The target is an SMI1/KNR4 family protein from Actinomycetes.

Target sequence: MSVPAPESPSFEHVDFEALDSFRFPDGGGYPQSYREFVRSCGWARTLGLWLIYPPVQPGFADGRARAANLTEHFHTVFRDGEEEEFDWMIEPDGSWDLAERLEVFGWSENGDLLLWDVASRNADEEFPVWESRGMNTLHLLGSSLDEALLKLRERSEAQVIEPLRPARL

Starting minibinder sequence: NEFKEFDKLEKATIGYNDLIFKALKRAKRENLNEEEFLKFFDELYDLYKKSEDFKGVSKEKAKKRALNYYEKVKKR

A model of the two together, with the target as the first chain:
């Protein structure tokens, strides 16, 4: 990983079998950079603000279920925004059609979202990574999570990935 | 249960985004000027803060973000 992983990561309830076995509708698994992130970092406060959801073992809150709730909400807000013609919500890089295929996998304490374009898996088995700032813009960050984290690091005061115990939040 | 703090943060994210979006929709539909918009946003923010454990964005930062988008609504 280009942004260094913590020495003592937190893997509480992380489901590594689901990380390897889950498949998107296109038949592919989680992106390679995301799988590397989960294996190296687990639960982490990333660049001071970001929480990237790992898969979670049965009997605990599923990180994917949390991401799915945010995804459903994101789609609802963007459908309403399209109806209202709030075109800044897709600027600078996005479109209303793109917004319908974005899926949330992380968020920040400032209400910003990280999303995958799950319809655009590339030759490296990666999804393009997008940012929505308060559900009111769409920014292409990179072709992988690793690239996206480097781009986010450029504007971040915090430069590290720190382990995060769920009970400590 | 051990993930209740993530539940709070997720709720805060959803609530914050909903707040700005609701204020913008009303500003467009009722043709609110800046003073009317900020008064409505203040009222919404205060109700939201009362009902949620909100750690993220201060009222001042939230108003600045909302005002930036209000200007885009006004230009239409």
């Amino acid at each position: 990983m280009s942004v260094p992983a913590p020495e003592s990561p937190s893997f509480e309830h992380v489901d590594f079998e689901a990380l390897d076995s889950f498949r998107f509708p296109d038949g592919g698994g989680y992106p390679q950079s995301y799988r590397e992130f989960v294996r190296s970092c687990g639960w982490a406060r990333t660049l001071g603000l970001w929480l990237i959801y790992p898969p979670v073992q049965p009997g605990f809150a599923d990180g994917r279920a949390r991401a799915a709730n945010l995804t459903e909400h994101f789609h609802t807000v963007f459908r309403d925004g399209e109806e209202e013609e709030f075109d800044w919500m897709i600027e600078p890089d996005g479109s209303w059609d793109l917004a319908e295929r974005l899926e949330v996998f992380g968020w920040s304490e400032n209400g910003d979202l990280l999303l995958w374009d799950v319809a655009s898996r590339n030759a490296d088995e990666e999804f393009p990574v997008w940012e929505s700032r308060g559900m009111n813009t769409l920014h292409l960050l990179g072709s992988s999570l690793d690239e996206a984290l480097l781009k986010l690091r450029e504007r971040s005061e915090a430069q590290v990935i720190e382990p995060l115990r769920p009970a400590r939040l | 249960n051990e993930f209740k703090e993530f539940d709070k943060l997720e709720k805060a994210t959803i609530g914050y985004n909903d707040l700005i979006f609701k204020a913008l929709k009303r500003a467009k539909r009722e043709n609110l000027n800046e003073e009317e918009f900020l008064k409505f946003f203040d009222e919404l923010y205060d109700l939201y803060k009362k009902s949620e454990d909100f750690k993220g964005v201060s009222k001042e930062k939230a108003k600045k973000r909302a005002l930036n988008y209000y200007e885009k609504v006004k230009k239409r």

All structures and binding changes here are computer predictions, not laboratory measurements.

Is the Phe21His/Tyr69Asn variant predicted to strengthen or weaken binding to the target? In the binder's first helix, Phe21 rests against target Val77, Asp80, Gly81, Phe86 and Met89. In its third helix, Tyr69 touches target Trp88 and hydrogen-bonds to the Asn136 backbone.

Result: Neither; predicted binding stays about the same, and the starting design remains the current lead. His21 keeps the hydrophobic neighbors and hydrogen-bonds to Asp80, while Asn69 bonds to Asn136 but leaves Trp88. Polar gains may offset lost packing.

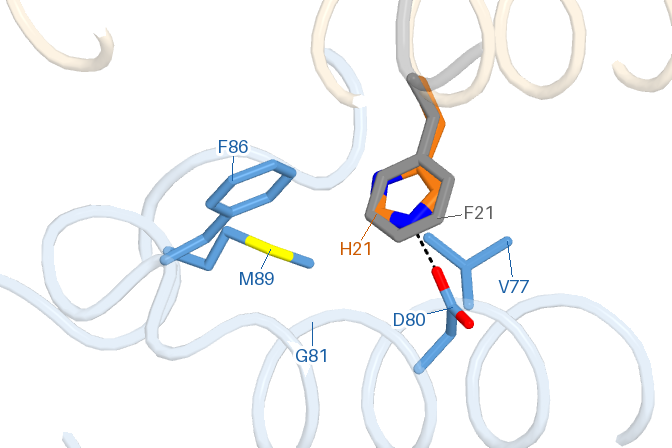
Phe21His near target Val77, Asp80, Phe86 and Met89, with the old side chain gray, the new one orange and target residues blue. Each close-up shows one of several predicted models, with close polar atoms joined by dashes; the text counts only contacts that most of the models share.

In what direction, if any, would Ile14Ser/Tyr69Leu move binding? Binder Ile14, midway along the first helix, lies against target Leu70 and His73, while Tyr69 meets target Trp88 and Asn136.

Result: Upward, in the prediction, and this variant becomes the current lead. Ser14 only grazes Leu70, and Leu69 still packs against Trp88 and Asn136. The binder shifts, bringing its Phe6 onto target Trp107 and Glu109. Smaller side chains may allow a better fit, though neither edit can be credited alone.

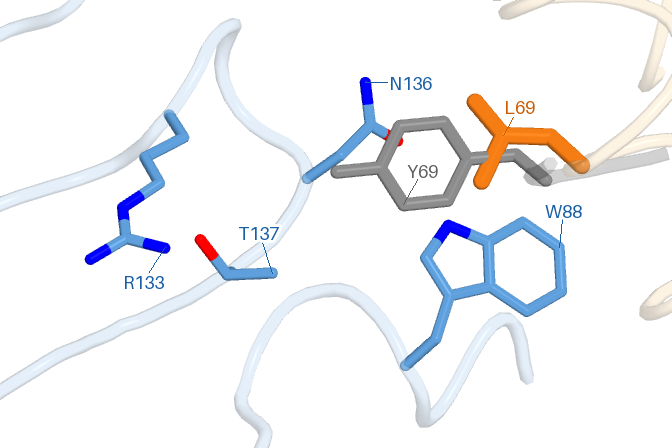
Tyr69Leu beside target Trp88 and Asn136.

Does Ser14Met/Lys25Asn strengthen or weaken the modelled complex? Binder Ser14 is in marginal contact with target Leu70, and Lys25, farther along the helix, lies across target Glu84 and Phe86.

Result: It weakens it greatly, leaving no reliable predicted placement, so the edits are dropped. Methionine might crowd the shifted interface, and asparagine lacks lysine's reach and charge beside an acidic patch, but there are no dependable contacts to confirm either idea.

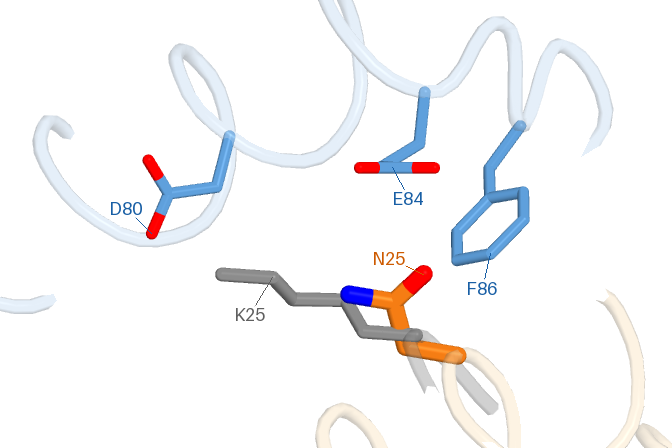
Lys25Asn with target Asp80, Glu84 and Phe86.

Should I expect Leu9Phe/Leu24Lys to boost binding? Both leucines are in the binder's first helix, Leu9 against target Trp107 and Glu109, and Leu24 against target Phe86.

Result: No, expect a steep decline. The binder has no convincing modelled position, and the current lead stands. A rigid ring may not fit beside Trp107, or a charge may be unwelcome against Phe86.

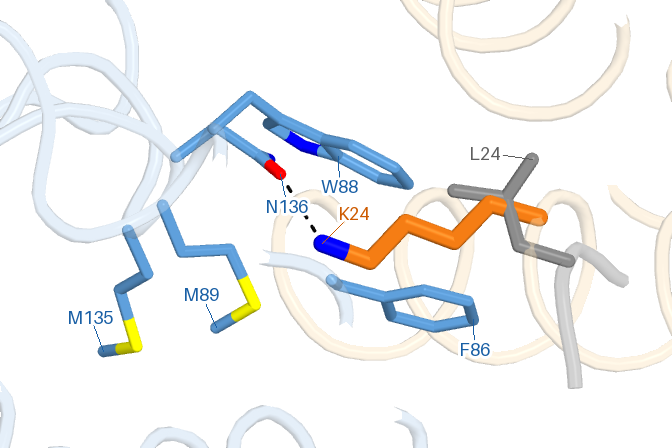
Leu24Lys near target Phe86, Trp88 and Met89.

Is the Phe6Leu/Val73Met variant predicted to strengthen or weaken binding? Binder Phe6 nestles among target Arg45, Leu51, Trp107, Glu109 and Leu164. Val73, in the binder's third helix, touches target Phe86 and Trp88.

Result: Neither; predicted binding is about level, and the edits are not kept. Leu6 gives up Arg45 and Leu51 but holds the rest, and Met73 keeps valine's partners. Both sites appear to tolerate another hydrophobic side chain.

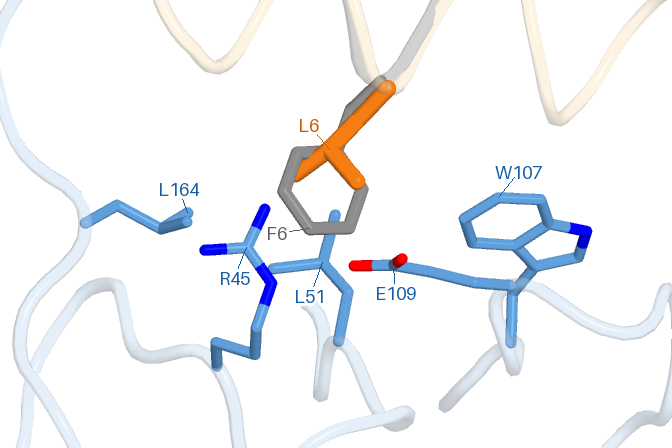
Phe6Leu among target Arg45, Leu51, Trp107, Glu109 and Leu164.

In what direction, if any, would Phe6Arg/Leu9Ile move binding? Binder Phe6 and Leu9, a helical turn apart, both press on target Trp107 and Glu109.

Result: Downward, as modelled, so the current lead stays. Arg6 forms a salt bridge with target Asp62 but leaves Trp107, which Ile9 only brushes. The new charge pair probably cannot repay uncovering the tryptophan.

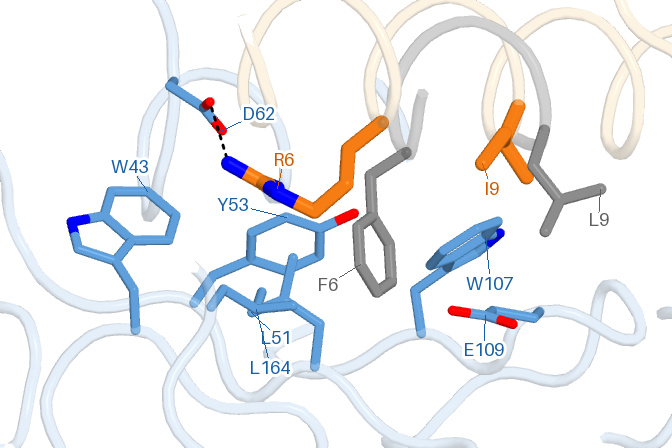
Phe6Arg/Leu9Ile near target Leu51, Asp62, Trp107 and Leu164.

Does Glu2Tyr/Lys72Ile strengthen or weaken the modelled complex? Glu2, at the start of the binder's first helix, touches target Leu164. Lys72, in the third helix, lies along target Trp88.

Result: It weakens it considerably, and the variant is set aside. Tyr2 spreads over target Leu164, Arg165, Pro166 and Leu169, but Ile72 hardly reaches Trp88, and binder Leu24 moves from Phe86 to Trp88. Lysine's long chain may suit the tryptophan face better than a short, branched one.

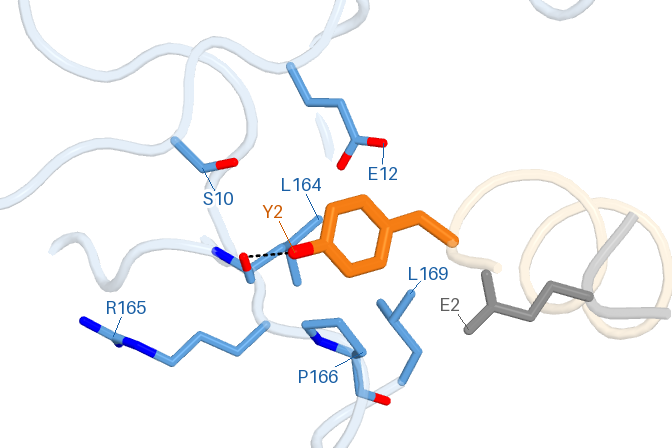
Glu2Tyr near target Leu164, Arg165, Pro166 and Leu169, with the old binder laid onto the new pose.

Should I expect Glu2Val/Phe6Asn/Lys25Asn/Val73Tyr to boost binding? Binder Glu2 touches target Leu164, and Phe6 covers target Trp107 and its neighbors. Lys25 and Val73 share target Phe86, while also touching Glu84 and Trp88, respectively.

Result: No, expect a large decline, with no trustworthy modelled arrangement. Nothing is carried forward. A small polar residue at position 6 plausibly strips away hydrophobic packing, and Lys25Asn again accompanies an unsettled complex, but the causes cannot be separated.

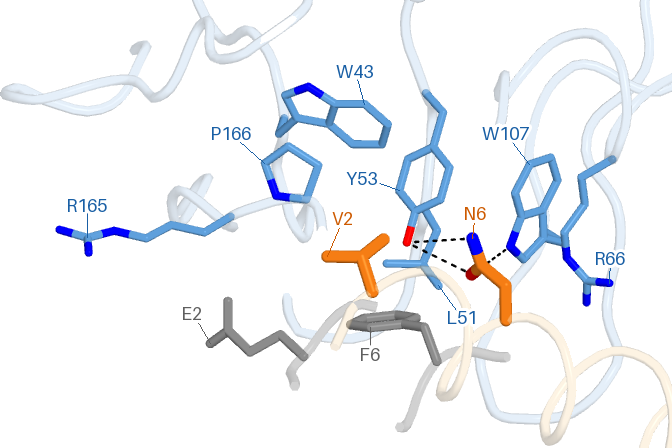
Phe6Asn and Glu2Val near target Trp43, Leu51, Trp107 and Pro166.

Is the Glu2His/Lys28Ile variant predicted to strengthen or weaken binding? Binder Glu2 contacts target Leu164. At the helix's other end, Lys28 forms a salt bridge with target Glu84 and leans on Phe86.

Result: It is predicted to weaken it, leaving the current lead in place. His2 merely skims target Pro166 and Ala167. Ile28 retains Phe86 but cannot pair with Glu84, and binder Phe21 and Lys25 also lose contacts. Both ends of the helix seem to loosen.

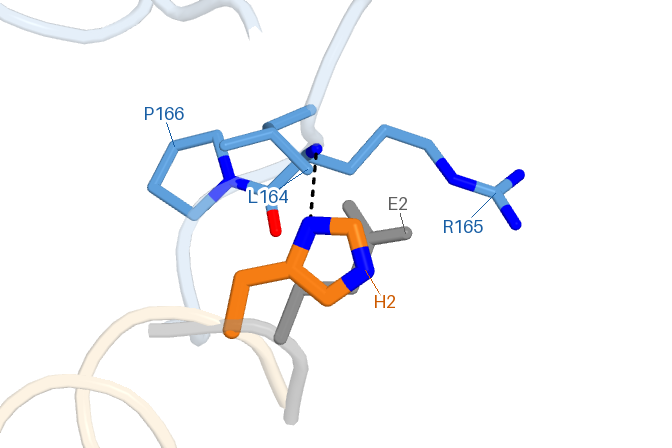
Glu2His beside target Leu164, Arg165 and Pro166.

In what direction, if any, would Asn1Trp/Leu9Met/Glu10Asn/Arg76Lys move binding? The binder's terminal residues graze the target, Asn1 at Pro166 and Ala167, Arg76 at Asp87 and Trp88. Binder Leu9 and Glu10 touch target Trp107, and Glu10 also hydrogen-bonds to Tyr53 and pairs with Arg66.

Result: Downward, by prediction, and the edits are discarded. Trp1 reaches target Leu164, and Lys76 engages Glu85 and Asp87. However, Met9 leaves Trp107, and Asn10 loses Tyr53 and Arg66. These interior losses likely outweigh gains at the termini.

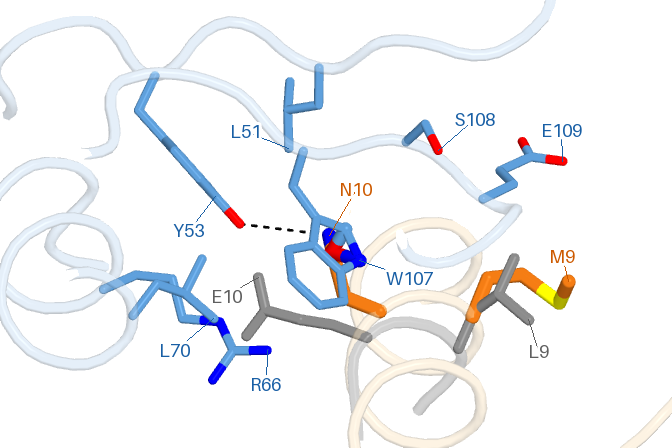
Glu10Asn and Leu9Met near target Tyr53, Arg66, Trp107 and Glu109.

Does Asn1Ser/Glu10Phe strengthen or weaken the modelled complex? Binder Asn1 has little contact with the target, whereas Glu10 bonds to target Tyr53 and Arg66 beside Trp107.

Result: It weakens it, so the current lead holds. Ser1 stays peripheral, and Phe10 packs against Arg66, Leu70 and Trp107 without the polar bonds. Filling this space seems a poor substitute for matching its charge.

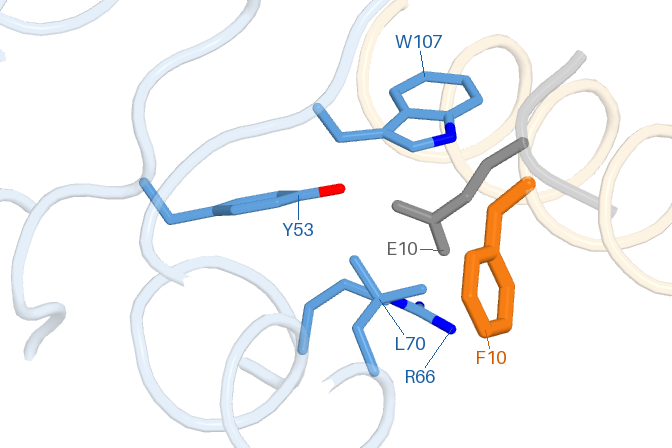
Glu10Phe among target Tyr53, Arg66, Leu70 and Trp107.

Should I expect Glu2Gln/Arg29Leu to boost binding? Binder Glu2 rests on target Leu164, and Arg29, late in the first helix, makes a salt bridge with target Glu84.

Result: No, expect a decline, and neither edit is retained. Gln2 keeps Leu164 and adds a hydrogen bond to the target's Arg165 backbone, but Leu29 finds no lasting partner. Losing the link to Glu84 is the likelier cost.

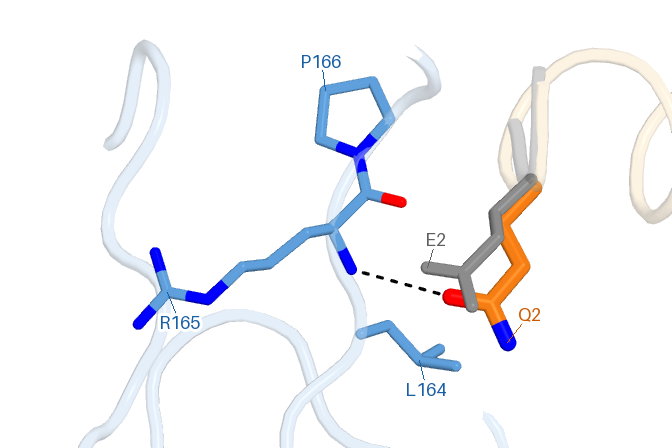
Glu2Gln beside target Leu164, Arg165 and Pro166.

Is the Glu10Leu/Thr13Gln variant predicted to strengthen or weaken binding? Binder Glu10 links target Tyr53 and Arg66, and Thr13, a turn later, sits against target Gly111.

Result: It is predicted to weaken it, and the current lead is unchanged. Gln13 extends to target Asn110, while Leu10 meets Leu70 and Trp107 but cannot make glutamate's bonds. The missing carboxylate is again a plausible cause.

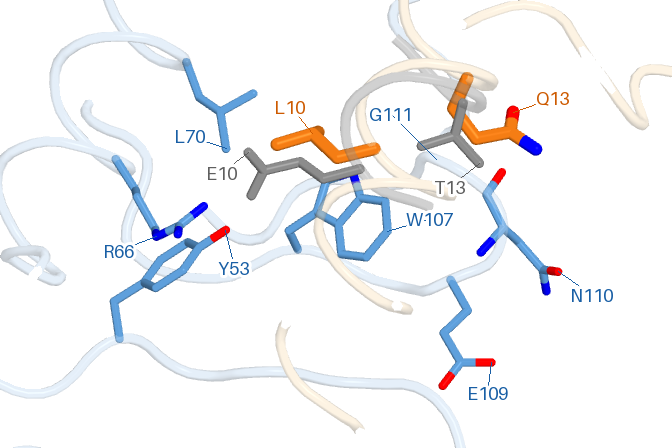
Glu10Leu/Thr13Gln near target Tyr53, Arg66, Trp107, Asn110 and Gly111.

In what direction, if any, would Thr13Arg/Asn17Ile/Phe21Met/Arg29His move binding? Along the binder's first helix, Thr13 touches target Gly111, and Asn17 bonds to that glycine's backbone and touches Gly134. Binder Phe21 covers the patch around target Val77 and Phe86, and Arg29 pairs with target Glu84.

Result: Sharply upward, in the prediction, making this the current lead. Arg13 lies along target Trp107, Asn110 and Gly111 and hydrogen-bonds to the Glu109 backbone. Ile17 packs against His73, Val77, Gly134 and Met135. Met21 keeps most of phenylalanine's neighbors, and His29 holds Glu84 by a hydrogen bond. Better hydrophobic filling at 17 and longer reach at 13 could explain the gain, but no edit is isolated.

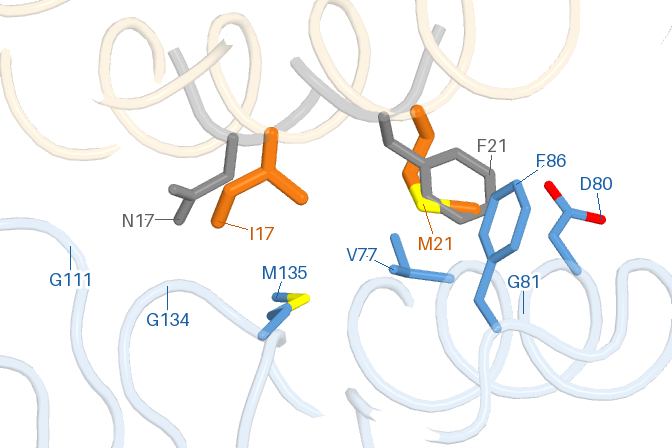
Phe21Met and Asn17Ile near target Val77, Phe86, Gly134 and Met135.

Does Leu9Phe/Glu10Asp/Lys25Phe/Arg76Tyr strengthen or weaken the modelled complex? Binder Leu9 rests on target Trp107 and Glu109, and Glu10 bonds to target Tyr53 and Arg66. Binder Lys25 now pairs with target Asp80, while Arg76 skirts the area around target Asp87.

Result: It weakens it severely; no credible placement emerges, and the edits are dropped. Aspartate may be too short for glutamate's bonds, phenylalanine cannot pair with Asp80, and Leu9Phe may crowd Trp107. These remain guesses without a dependable structure.

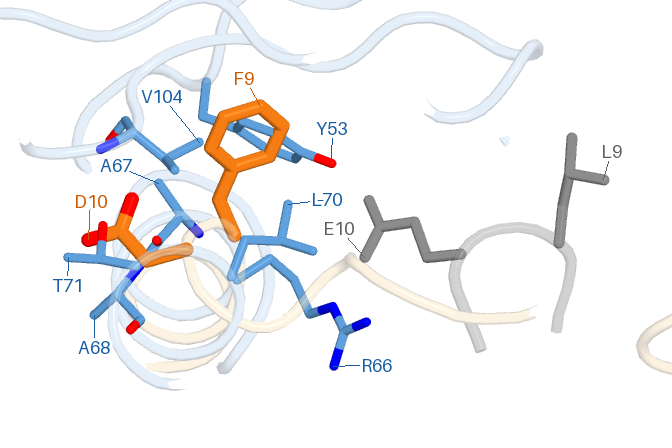
Glu10Asp and Leu9Phe near target Tyr53, Arg66 and Leu70, with the variant laid onto the earlier design's pose.

Should I expect Asp7Asn/Arg65Gln to boost binding? Binder Asp7 forms a salt bridge with target Arg66. Arg65, in the binder's third helix, has no consistent target partner in the current lead.

Result: Yes, a boost is predicted, and this variant becomes the current lead. Asn7 only brushes Arg66, Gln65 still has no regular contact, and binder Glu10 keeps its own bridge to Arg66. The contacts do not explain the gain.

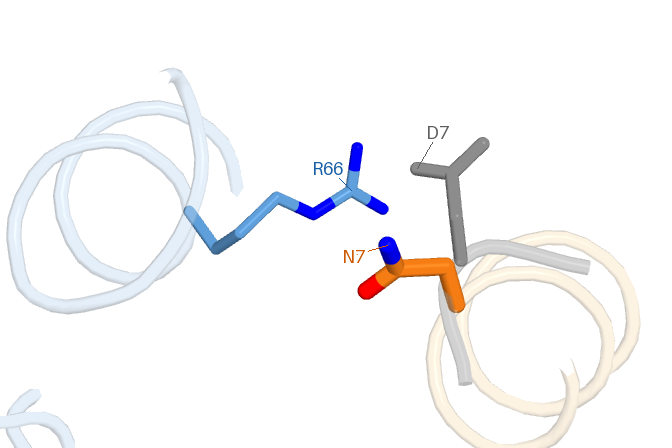
Asp7Asn beside target Arg66.

Is the Asn1Leu/Glu10Leu variant predicted to strengthen or weaken binding? Binder Asn1 touches target Ala167, while Glu10 bonds to target Tyr53 and Arg66 and packs against Leu70 and Trp107.

Result: It is predicted to weaken it, so the current lead stays. Leu1 loses contact, and Leu10 packs against Arg66, Leu70 and Trp107 without polar bonds. Binder Ile17 and Asp18 also stop packing on target His73. Every variant replacing Glu10 fares worse, which suggests that it matters, although each carries other edits.

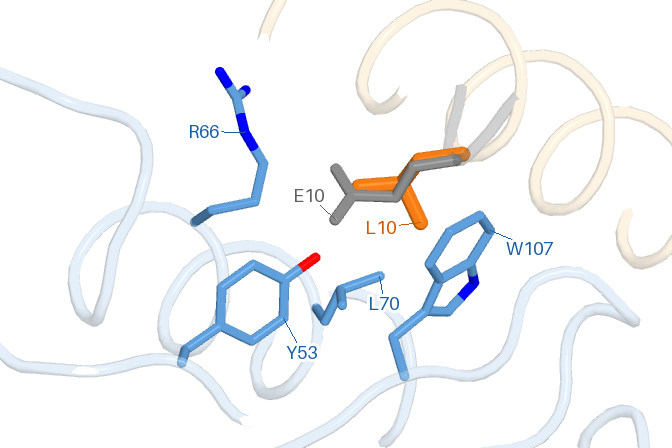
Glu10Leu among target Tyr53, Arg66, Leu70 and Trp107.

The best design overall carries Asp7Asn/Thr13Arg/Ile14Ser/Asn17Ile/Phe21Met/Arg29His/Arg65Gln/Tyr69Leu. It is predicted to bind far better than the starting design, with a confidently modelled interface.

Final sequence: NEFKEFNKLEKARSGYIDLIMKALKRAKHENLNEEEFLKFFDELYDLYKKSEDFKGVSKEKAKKQALNLYEKVKKR

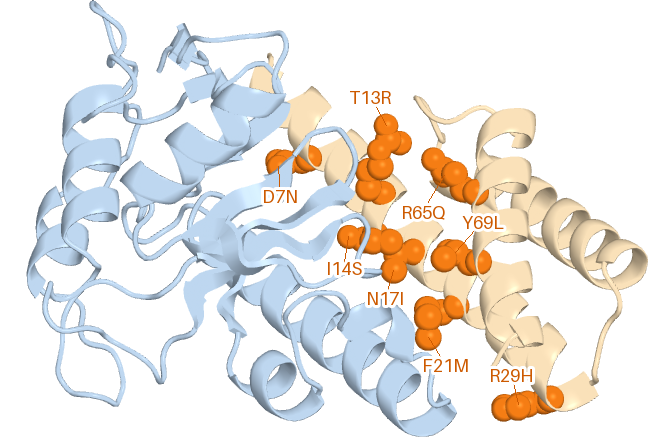
The whole final complex, with the target pale blue, the binder pale orange and side chains that differ from the start shown as orange spheres.

What does this target want from a binder? The predictions favor a long first helix with hydrophobic side chains at 6 and 9 against target Trp107, and glutamate at 10 to engage target Tyr53 and Arg66. Mid-helix, they favor a small residue at 14 and the combination of Arg13, Ile17 and Met21, which runs from the target's Glu109 backbone across Val77 and Met135 to Phe86.

Farther along, they favor binder Lys25, Lys28 and a hydrogen-bond donor at 29 facing target Asp80 and Glu84. Binder Leu24, Leu69, Val73 and the long chain of Lys72 cover target Phe86 and Trp88.

The changes to avoid, all inferred from combined edits, are replacing binder Glu10, Leu9 or Lys25, putting polar or charged residues at 6 or 24, and making 28 or 29 hydrophobic. No variant that edits positions 1, 2 or 76 improves predicted binding, even when it adds contacts there.